The target is a putative transcriptional regulator from Pseudomonadota.

Target sequence: MAEYRYTECGLDNVLIVGVSFISDDAGEECIDIPNVHDLHRAIAEGITKKRSSMTGRELRFLRTEMGMTQAELARLVHREPLAISRWERGEVEAIDSNAEALIRLHAIQALEIDNPRIADLSAWCTPAAETPQIIIDGSQEGQYHVAA

Starting minibinder sequence: MKRAEELIKKLSEEDQKVARELLEKILEVIKNSKDYELTFHYVRYLIYSGEAEMDENGTVRIDPSKPENSDEVIKVFEEISDEIIEMIKEAHR

Predicted starting complex, target first:
Amino acid sequence: MAEYRYTECGLDNVLIVGVSFISDDAGEECIDIPNVHDLHRAIAEGITKKRSSMTGRELRFLRTEMGMTQAELARLVHREPLAISRWERGEVEAIDSNAEALIRLHAIQALEIDNPRIADLSAWCTPAAETPQIIIDGSQEGQYHVAA
Amino acid sequence: MKRAEELIKKLSEEDQKVARELLEKILEVIKNSKDYELTFHYVRYLIYSGEAEMDENGTVRIDPSKPENSDEVIKVFEEISDEIIEMIKEAHR
């Protein structure tokens, strides 16, 4: 079983397990990732159900996956676009917890992720010393799931 | 895209060349876009990977031995993400 740290999504805490390594035309080892859309949906699910506050990079991933500009997201959470920009660049210690909860819920609806209990989602938006890894099971070709 | 040029001018000469080539590629991908979601994903790969290939079915081939774009170049494209998103939306309006 092969593991791949998937930094090409813009996050540094995503690990895909069960990927296939292949040789390219030049004999170099490459990785094929079928159905990128489903992979990114699974990553988004991992973020929206993560048991610590989201990072700025995770916020940027969710926002862009939803096809939203910073101005549009700012309007959703009743802030100025500069606030979103500062959150995404990591210029604050933590994203506002109420805004984060609303953003997670909005992403769950927009990306058709299974809806958690609101109390759980609210409790997950708390700061942590380190952000957890998001581990994605990619062992079934073209199907991706958040690993337990 | 005046904002993109303003940010690119602040980079080293080497990074300016890379950033301009990346911008041209992104604009070409958006111009030729046939699928809104695949275009989003491909543009993201171009920004962070630099060397990934994506087919029309959404399969990506990644060569982990190839260098990724520098942090300074990536920051430029992260800063103009709203403009990029709007261009993709406009291409499919």

Every structure and binding outcome here comes from computation, not from experiment.

The first design changed the binder's Arg44 to Tyr, in helix 3. The arginine had rested against the target's Cys9, His40 and Phe61, with hydrogen bonds to His40 and Thr64 and a salt bridge to Glu65. For this variant, the predicted strength of binding persisted, and the starting design remained the running best. Tyrosine kept the Cys9 contact and the Thr64 hydrogen bond, which suggested that these might matter more than the positive charge.

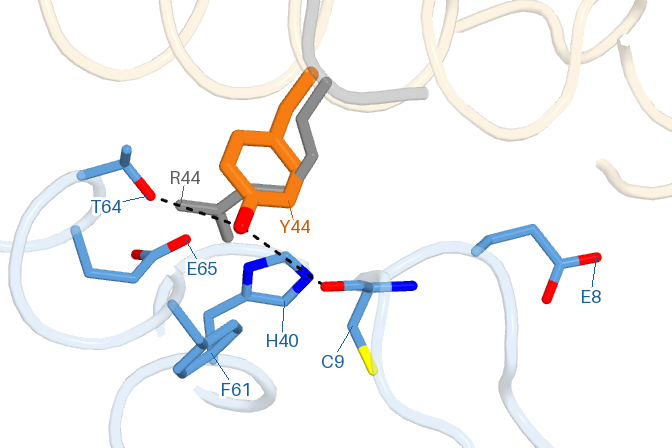
Arg44 to Tyr, with the old side chain in gray, the new one in orange, and target residues including Cys9, His40, Thr64 and Glu65 in blue. Here and below, any dashes link polar atoms that lie close in one sampled model; the text counts only contacts that most of the models share.

The next design paired Tyr48 to Asp, in helix 3, with Ile62 to Trp, in strand 2. Tyr48 had covered the target's Glu8 and Gly10, while Ile62 sat among its Tyr4, Tyr6, Glu8 and Ile33. With both substitutions in place, the running best was predicted to be the better binder by far. Asp48 lost Gly10 and put a negative charge beside Glu8. Trp62 added hydrogen bonds to the target's Tyr4 and Glu8, but its bulk may have strained the fit. Either change could have been responsible.

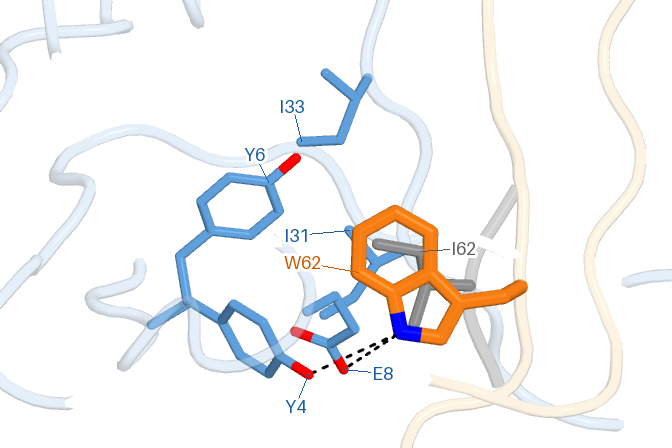
Ile62 to Trp, with the target's Tyr4, Tyr6, Glu8, Ile31 and Ile33.

In helix 4 of the binder, Asp82 to Met replaced a residue that formed a salt bridge with the target's Arg63, touched Thr69 and Gln70, and hydrogen-bonded to the Gln70 backbone. After this substitution, the binder was predicted to bind more loosely. Methionine touched only Thr69, and the binder's Ser81 also lost its hydrogen bond to Arg63. A nonpolar side chain probably had little to offer this polar patch.

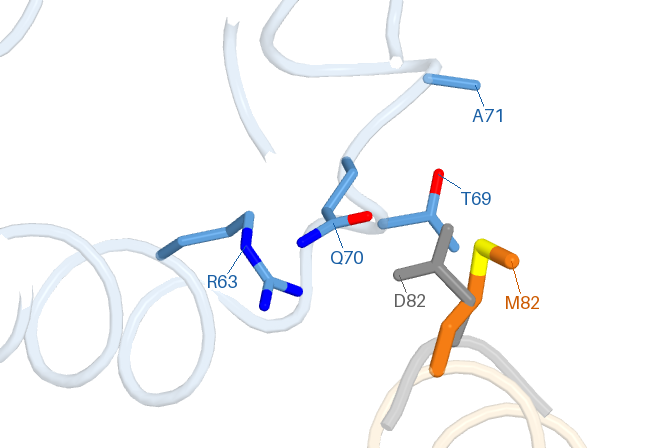
Asp82 to Met, beside the target's Arg63, Thr69 and Gln70.

Tyr48 to Leu exchanged the binder's ring over target residues Glu8 and Gly10 for a smaller, branched side chain. For this variant, the computed strength of binding shrank. Leucine met the target's Cys9 instead, and helix 4 lost contacts with the target's Arg63 and Thr64. As with aspartate, a shorter side chain seemed unable to span the surface that tyrosine covered.

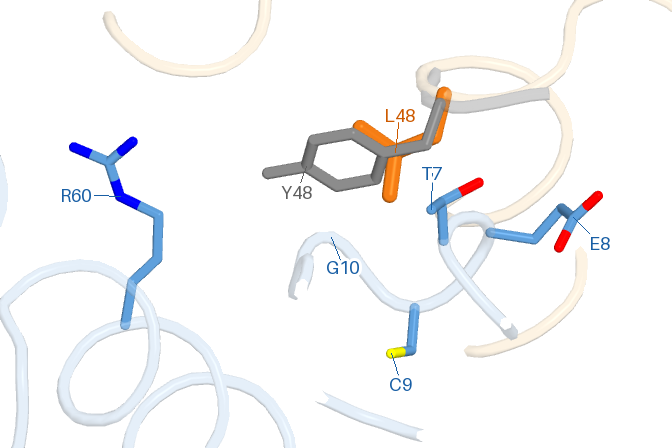
Tyr48 to Leu, near the target's Glu8, Cys9 and Gly10.

Another design combined Arg44 to Asp with Ile85 to Thr. Arg44 had bonded to the target's His40, Thr64 and Glu65, and Ile85, in helix 4, had leaned on that same Thr64. The running best was expected to remain the stronger binder. Asp44 found a salt bridge with the target's Arg60, but gave up Cys9 and Thr64 and sat near the like-charged Glu65. Thr85 shifted to the target's Thr69. The charge reversal was a plausible cause, though the pairing left that unproven.

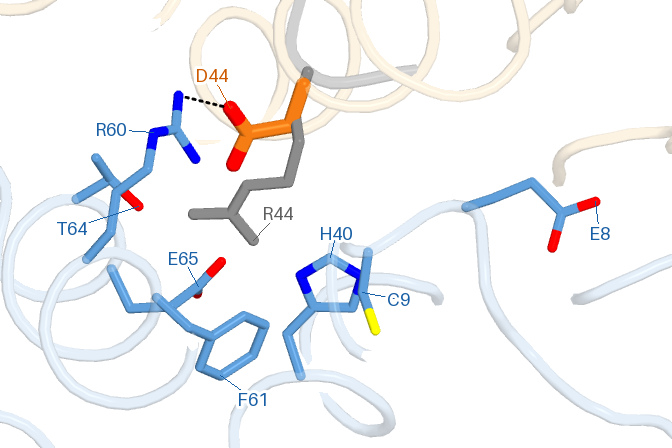
Arg44 to Asp, with target residues including Cys9, Arg60, Thr64 and Glu65.

Ile85 to Asn put a polar side chain where the binder had made a hydrophobic contact with the target's Thr64. Afterward, the binder was predicted to bind much as before, so the running best stood. Asparagine only grazed Thr64, implying that close packing at this position contributed little.

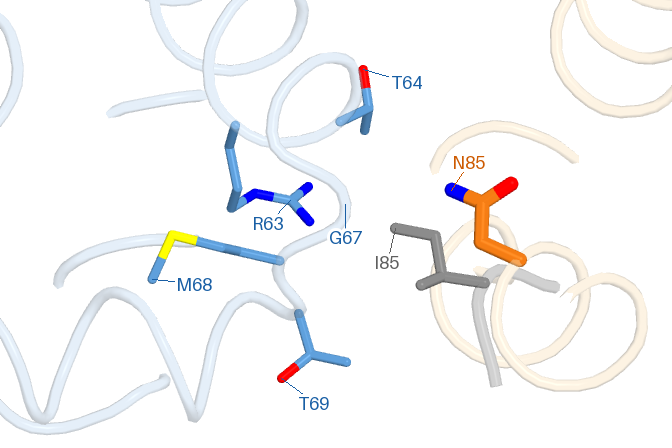
Ile85 to Asn, near the target's Thr64, Gly67 and Thr69.

Asp82 to Leu again replaced the binder's partner for the target's Arg63 and the backbone of Gln70. For this variant, predicted binding strength fell sharply. Like methionine, leucine touched only Thr69 and could make neither polar interaction. Hydrogen bonds to the target's His40 and Asn35 also disappeared elsewhere. The missing polar group probably hurt in both designs, although the local contacts did not explain why leucine fared worse.

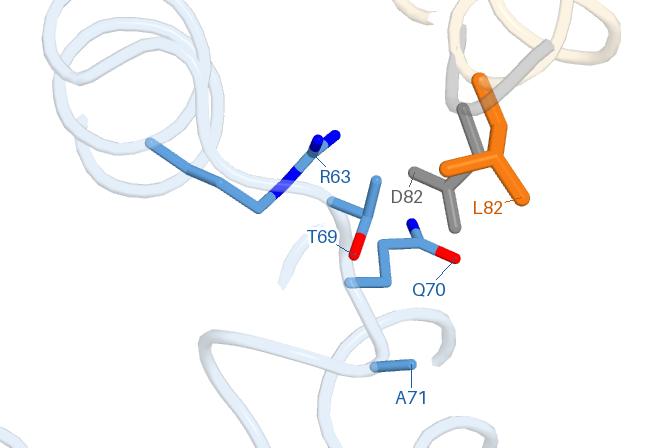
Asp82 to Leu, with the target's Arg63, Thr69 and Gln70.

Back in helix 3, His41 to Arg lengthened a binder residue nestled against the target's Val36, His37 and His40. With this substitution, the running best was matched in predicted binding and kept its place. Arginine gained a hydrogen bond to His37 and a salt bridge to the target's Glu65, but let go of Val36. The gains and losses may simply have cancelled.

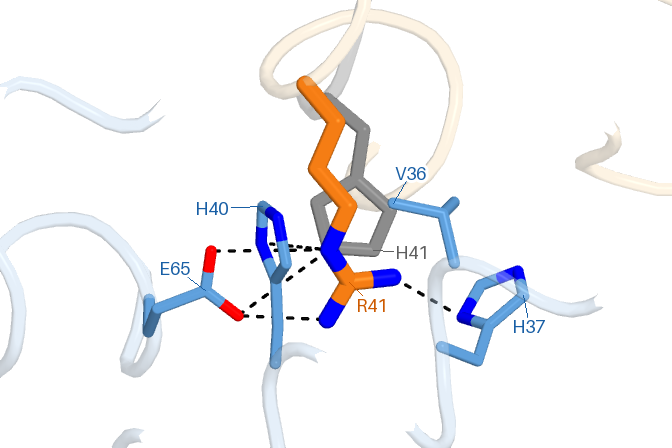
His41 to Arg, with the target's Val36, His37, His40 and Glu65.

Thr59 to Met, in strand 2, came together with Pro64 to Leu, in the loop that follows. Thr59 had touched the target's Pro34, while Pro64 only brushed its Tyr4, Glu29 and Cys30. After these substitutions, the binder was predicted to bind tighter, and both were carried forward in a new running best.

Met59 reached the target's Asp32 as well as Pro34. Leu64 settled against the target's Tyr4, Phe21, Glu29, Cys30 and Ile31 and formed a backbone hydrogen bond with Glu29. Unlike proline, leucine has a backbone NH to donate, so it may have extended the pairing between the binder's and target's strands while also burying hydrophobic surface. This design alone could not divide the credit.

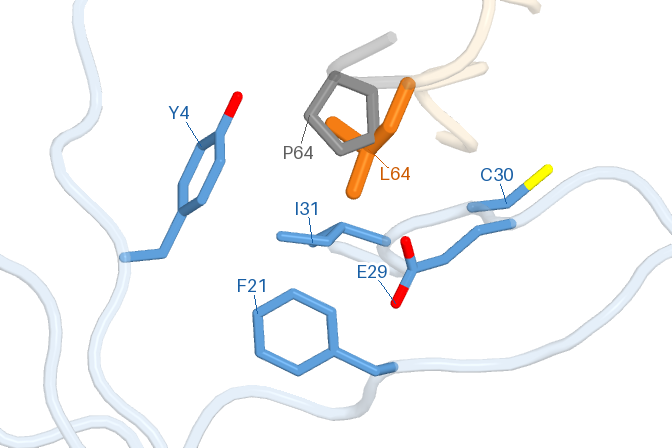
Pro64 to Leu, with the target's Tyr4, Phe21, Glu29, Cys30 and Ile31.

On that background came Tyr45 to Ile, in helix 3. The tyrosine had hydrogen-bonded to the target's Tyr6 and lain against Tyr6, Glu8 and Val36. For this variant, the predicted strength of binding grew, and Ile45 joined the running best. Isoleucine traded those contacts for the target's His40. Meanwhile, the binder's His41 gained a hydrogen bond to the target's His37, and the binder's Gly58 recovered a backbone bond to the target's Asn35. The smaller side chain may have let its neighbors seat better.

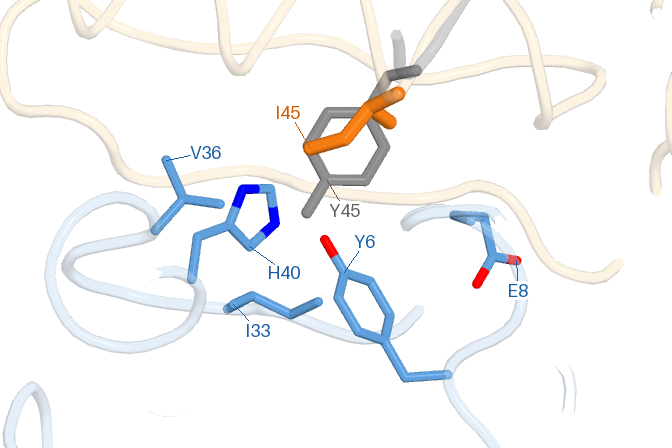
Tyr45 to Ile, near the target's Tyr6, Glu8, Val36 and His40.

Tyr36 to Phe removed a hydroxyl from a helix 3 residue that made only glancing contact with the target's Gly67. The design was computed to match the running best, which stayed unchanged. Phenylalanine skimmed Gly67 just as lightly, so the hydroxyl appeared to do little for the interface.

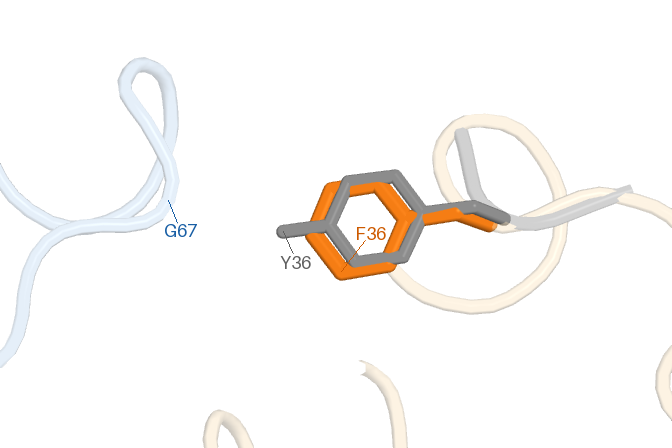
Tyr36 to Phe, with the target's Gly67.

The following design joined Arg44 to Val with Met59 to Pro. Arg44 had contacted the target's Cys9, Phe61, Thr64 and Glu65, and Met59 lay over its Asp32 and Pro34. After these substitutions, the binder was expected to hold more loosely. Valine kept only Cys9, losing the Thr64 hydrogen bond that tyrosine had preserved. Pro59 retained methionine's contacts, but the binder's neighboring Gly58 lost its backbone bond to the target's Asn35. Lost polar contacts, a proline disturbing the strand, or both could account for the result.

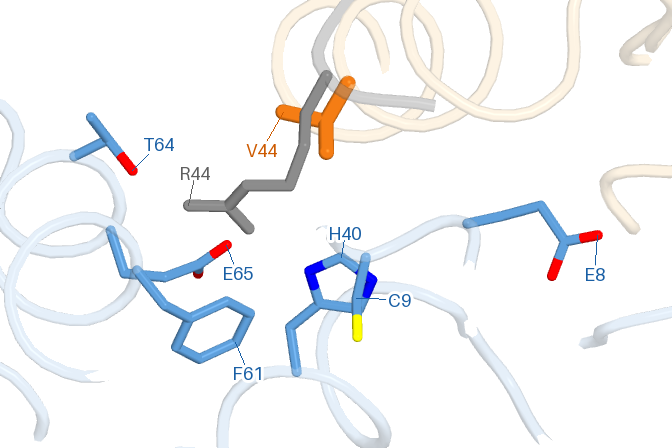
Arg44 to Val, with target residues including Cys9, Phe61, Thr64 and Glu65.

Phe40 to Glu, in helix 3, was tried alongside Ile62 to Tyr. Phe40 had rested on the target's Thr64, and Ile62 by now touched its Glu8 and Ile31. For this variant, modelled binding strength declined. Glu40 sat close to the negative charge of the target's Glu65. Tyr62 added a hydrogen bond to the target's Tyr6, while the binder's His41 lost its bonds to the target's His37 and His40. Charge repulsion and another large ring at position 62 were both reasonable suspects.

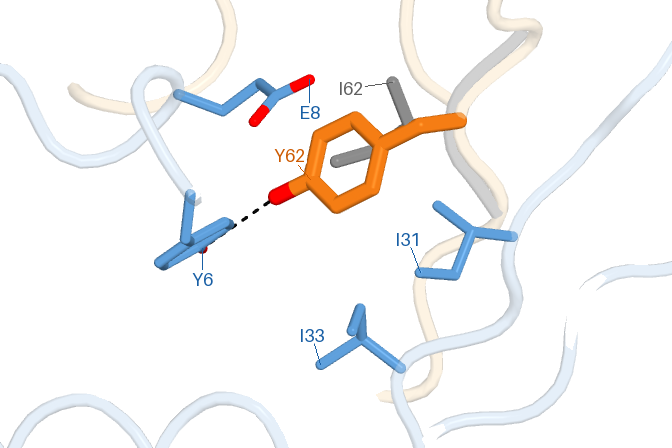
Ile62 to Tyr, with the target's Tyr6, Glu8, Ile31 and Ile33.

Phe40 to Lys replaced the same binder ring, resting on the target's Thr64, with a flexible, positively charged side chain. With this substitution, the running best was outperformed in predicted binding, and Lys40 was carried forward. Lysine lay along the target's Glu65, forming a salt bridge with its side chain and a hydrogen bond with its backbone. The binder's Arg44 also gained a hydrogen bond to the backbone of the target's Cys9. Complementing the charge of Glu65 was the likely benefit, consistent with the poorer showing of the design carrying glutamate here.

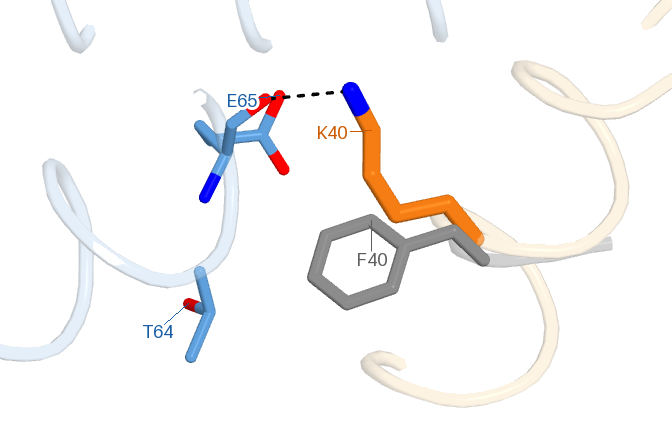
Phe40 to Lys, beside the target's Thr64 and Glu65.

Asp82 to Thr put a small, neutral, polar residue in place of the binder's link to target residues Arg63, Thr69 and Gln70. Afterward, the binder was predicted to bind about as well as before, and the running best kept its aspartate. Threonine lost the Arg63 salt bridge but still touched Thr69 and hydrogen-bonded to the Gln70 backbone. Methionine and leucine had both lacked that bond, so it probably mattered more than the charge, although they were tried on an earlier background.

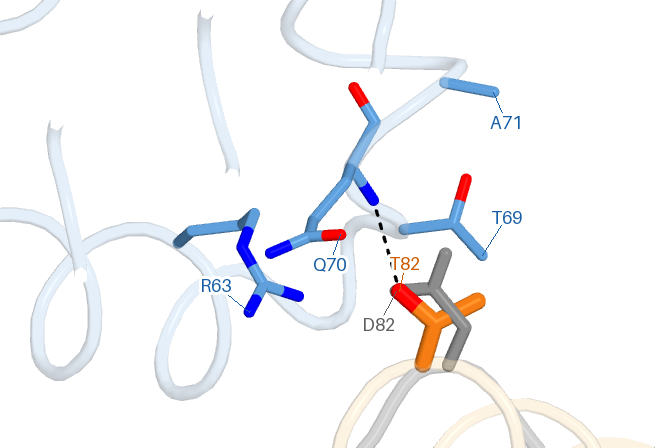
Asp82 to Thr, near the target's Arg63, Thr69 and Gln70.

In strand 2, Met59 to Thr was combined with Ile62 to Leu. Met59 had stretched across the target's Asp32, Ile33 and Pro34, and Ile62 had touched its Glu8 and Ile31. For this variant, predicted binding strength held steady, and neither substitution was kept. Thr59 touched only Pro34, while Leu62 met the target's Tyr4, Tyr6, Glu8 and Ile33 and preserved the backbone bond to Ile31. This hinted that Leu64 had supplied much of the earlier paired gain, unless Leu62 was making up for the lost methionine.

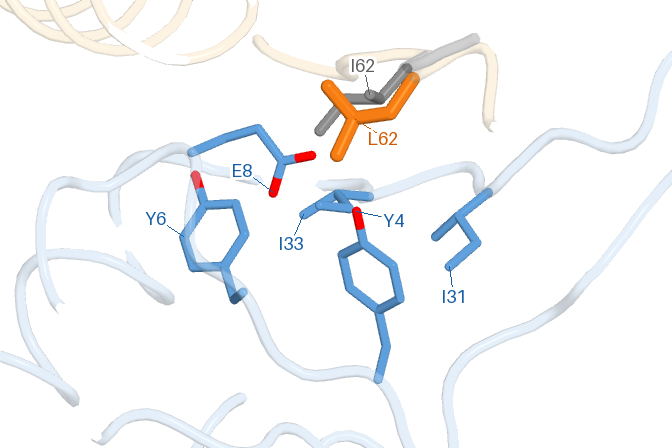
Ile62 to Leu, with the target's Tyr4, Tyr6, Glu8, Ile31 and Ile33.

The best design overall carried Phe40 to Lys, Tyr45 to Ile, Thr59 to Met and Pro64 to Leu. It ranked far above the start in predicted binding, and its interface was modelled with confidence.

Final sequence: MKRAEELIKKLSEEDQKVARELLEKILEVIKNSKDYELTKHYVRILIYSGEAEMDENGMVRIDLSKPENSDEVIKVFEEISDEIIEMIKEAHR

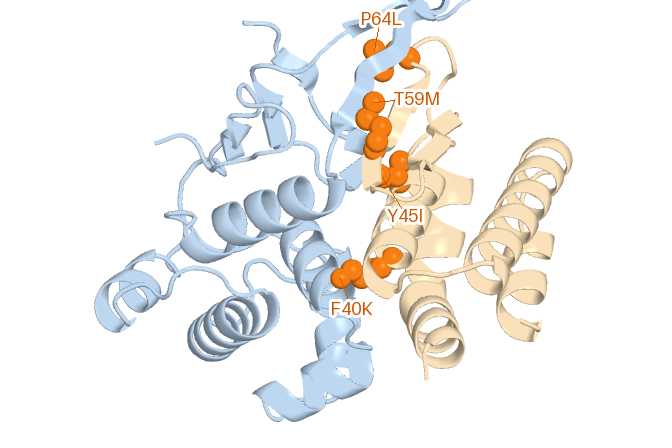
The final complex, with the target in pale blue, the binder in pale orange, and the side chains that differ from the start as orange spheres.

Against this target, the predictions favored a binder whose strand 2 and adjoining loop pair backbone to backbone with the target between Glu29 and Val36. Along that stretch they favored aliphatic side chains: isoleucine or leucine at binder position 62, and leucine at 64, reaching the target's Tyr4, Phe21 and Ile31. Position 59 accepted methionine or threonine.

In helix 3, they favored a positive charge at 40 facing the target's Glu65, a compact isoleucine at 45, and tyrosine at 48 spanning the target's Glu8 to Gly10. Position 44 did best with a long side chain able to touch the target's Cys9 and hydrogen-bond to its Thr64. In helix 4, position 82 called for a small polar residue bonding to the backbone of the target's Gln70. Binder positions 36, 41 and 85 tolerated the single substitutions tried.

The predictions argued against nonpolar residues at 82 and leucine at 48. With less certainty, because these appeared only in paired substitutions, they also argued against acidic residues at 40, 44 or 48, valine at 44, proline at 59 and large aromatic rings at 62.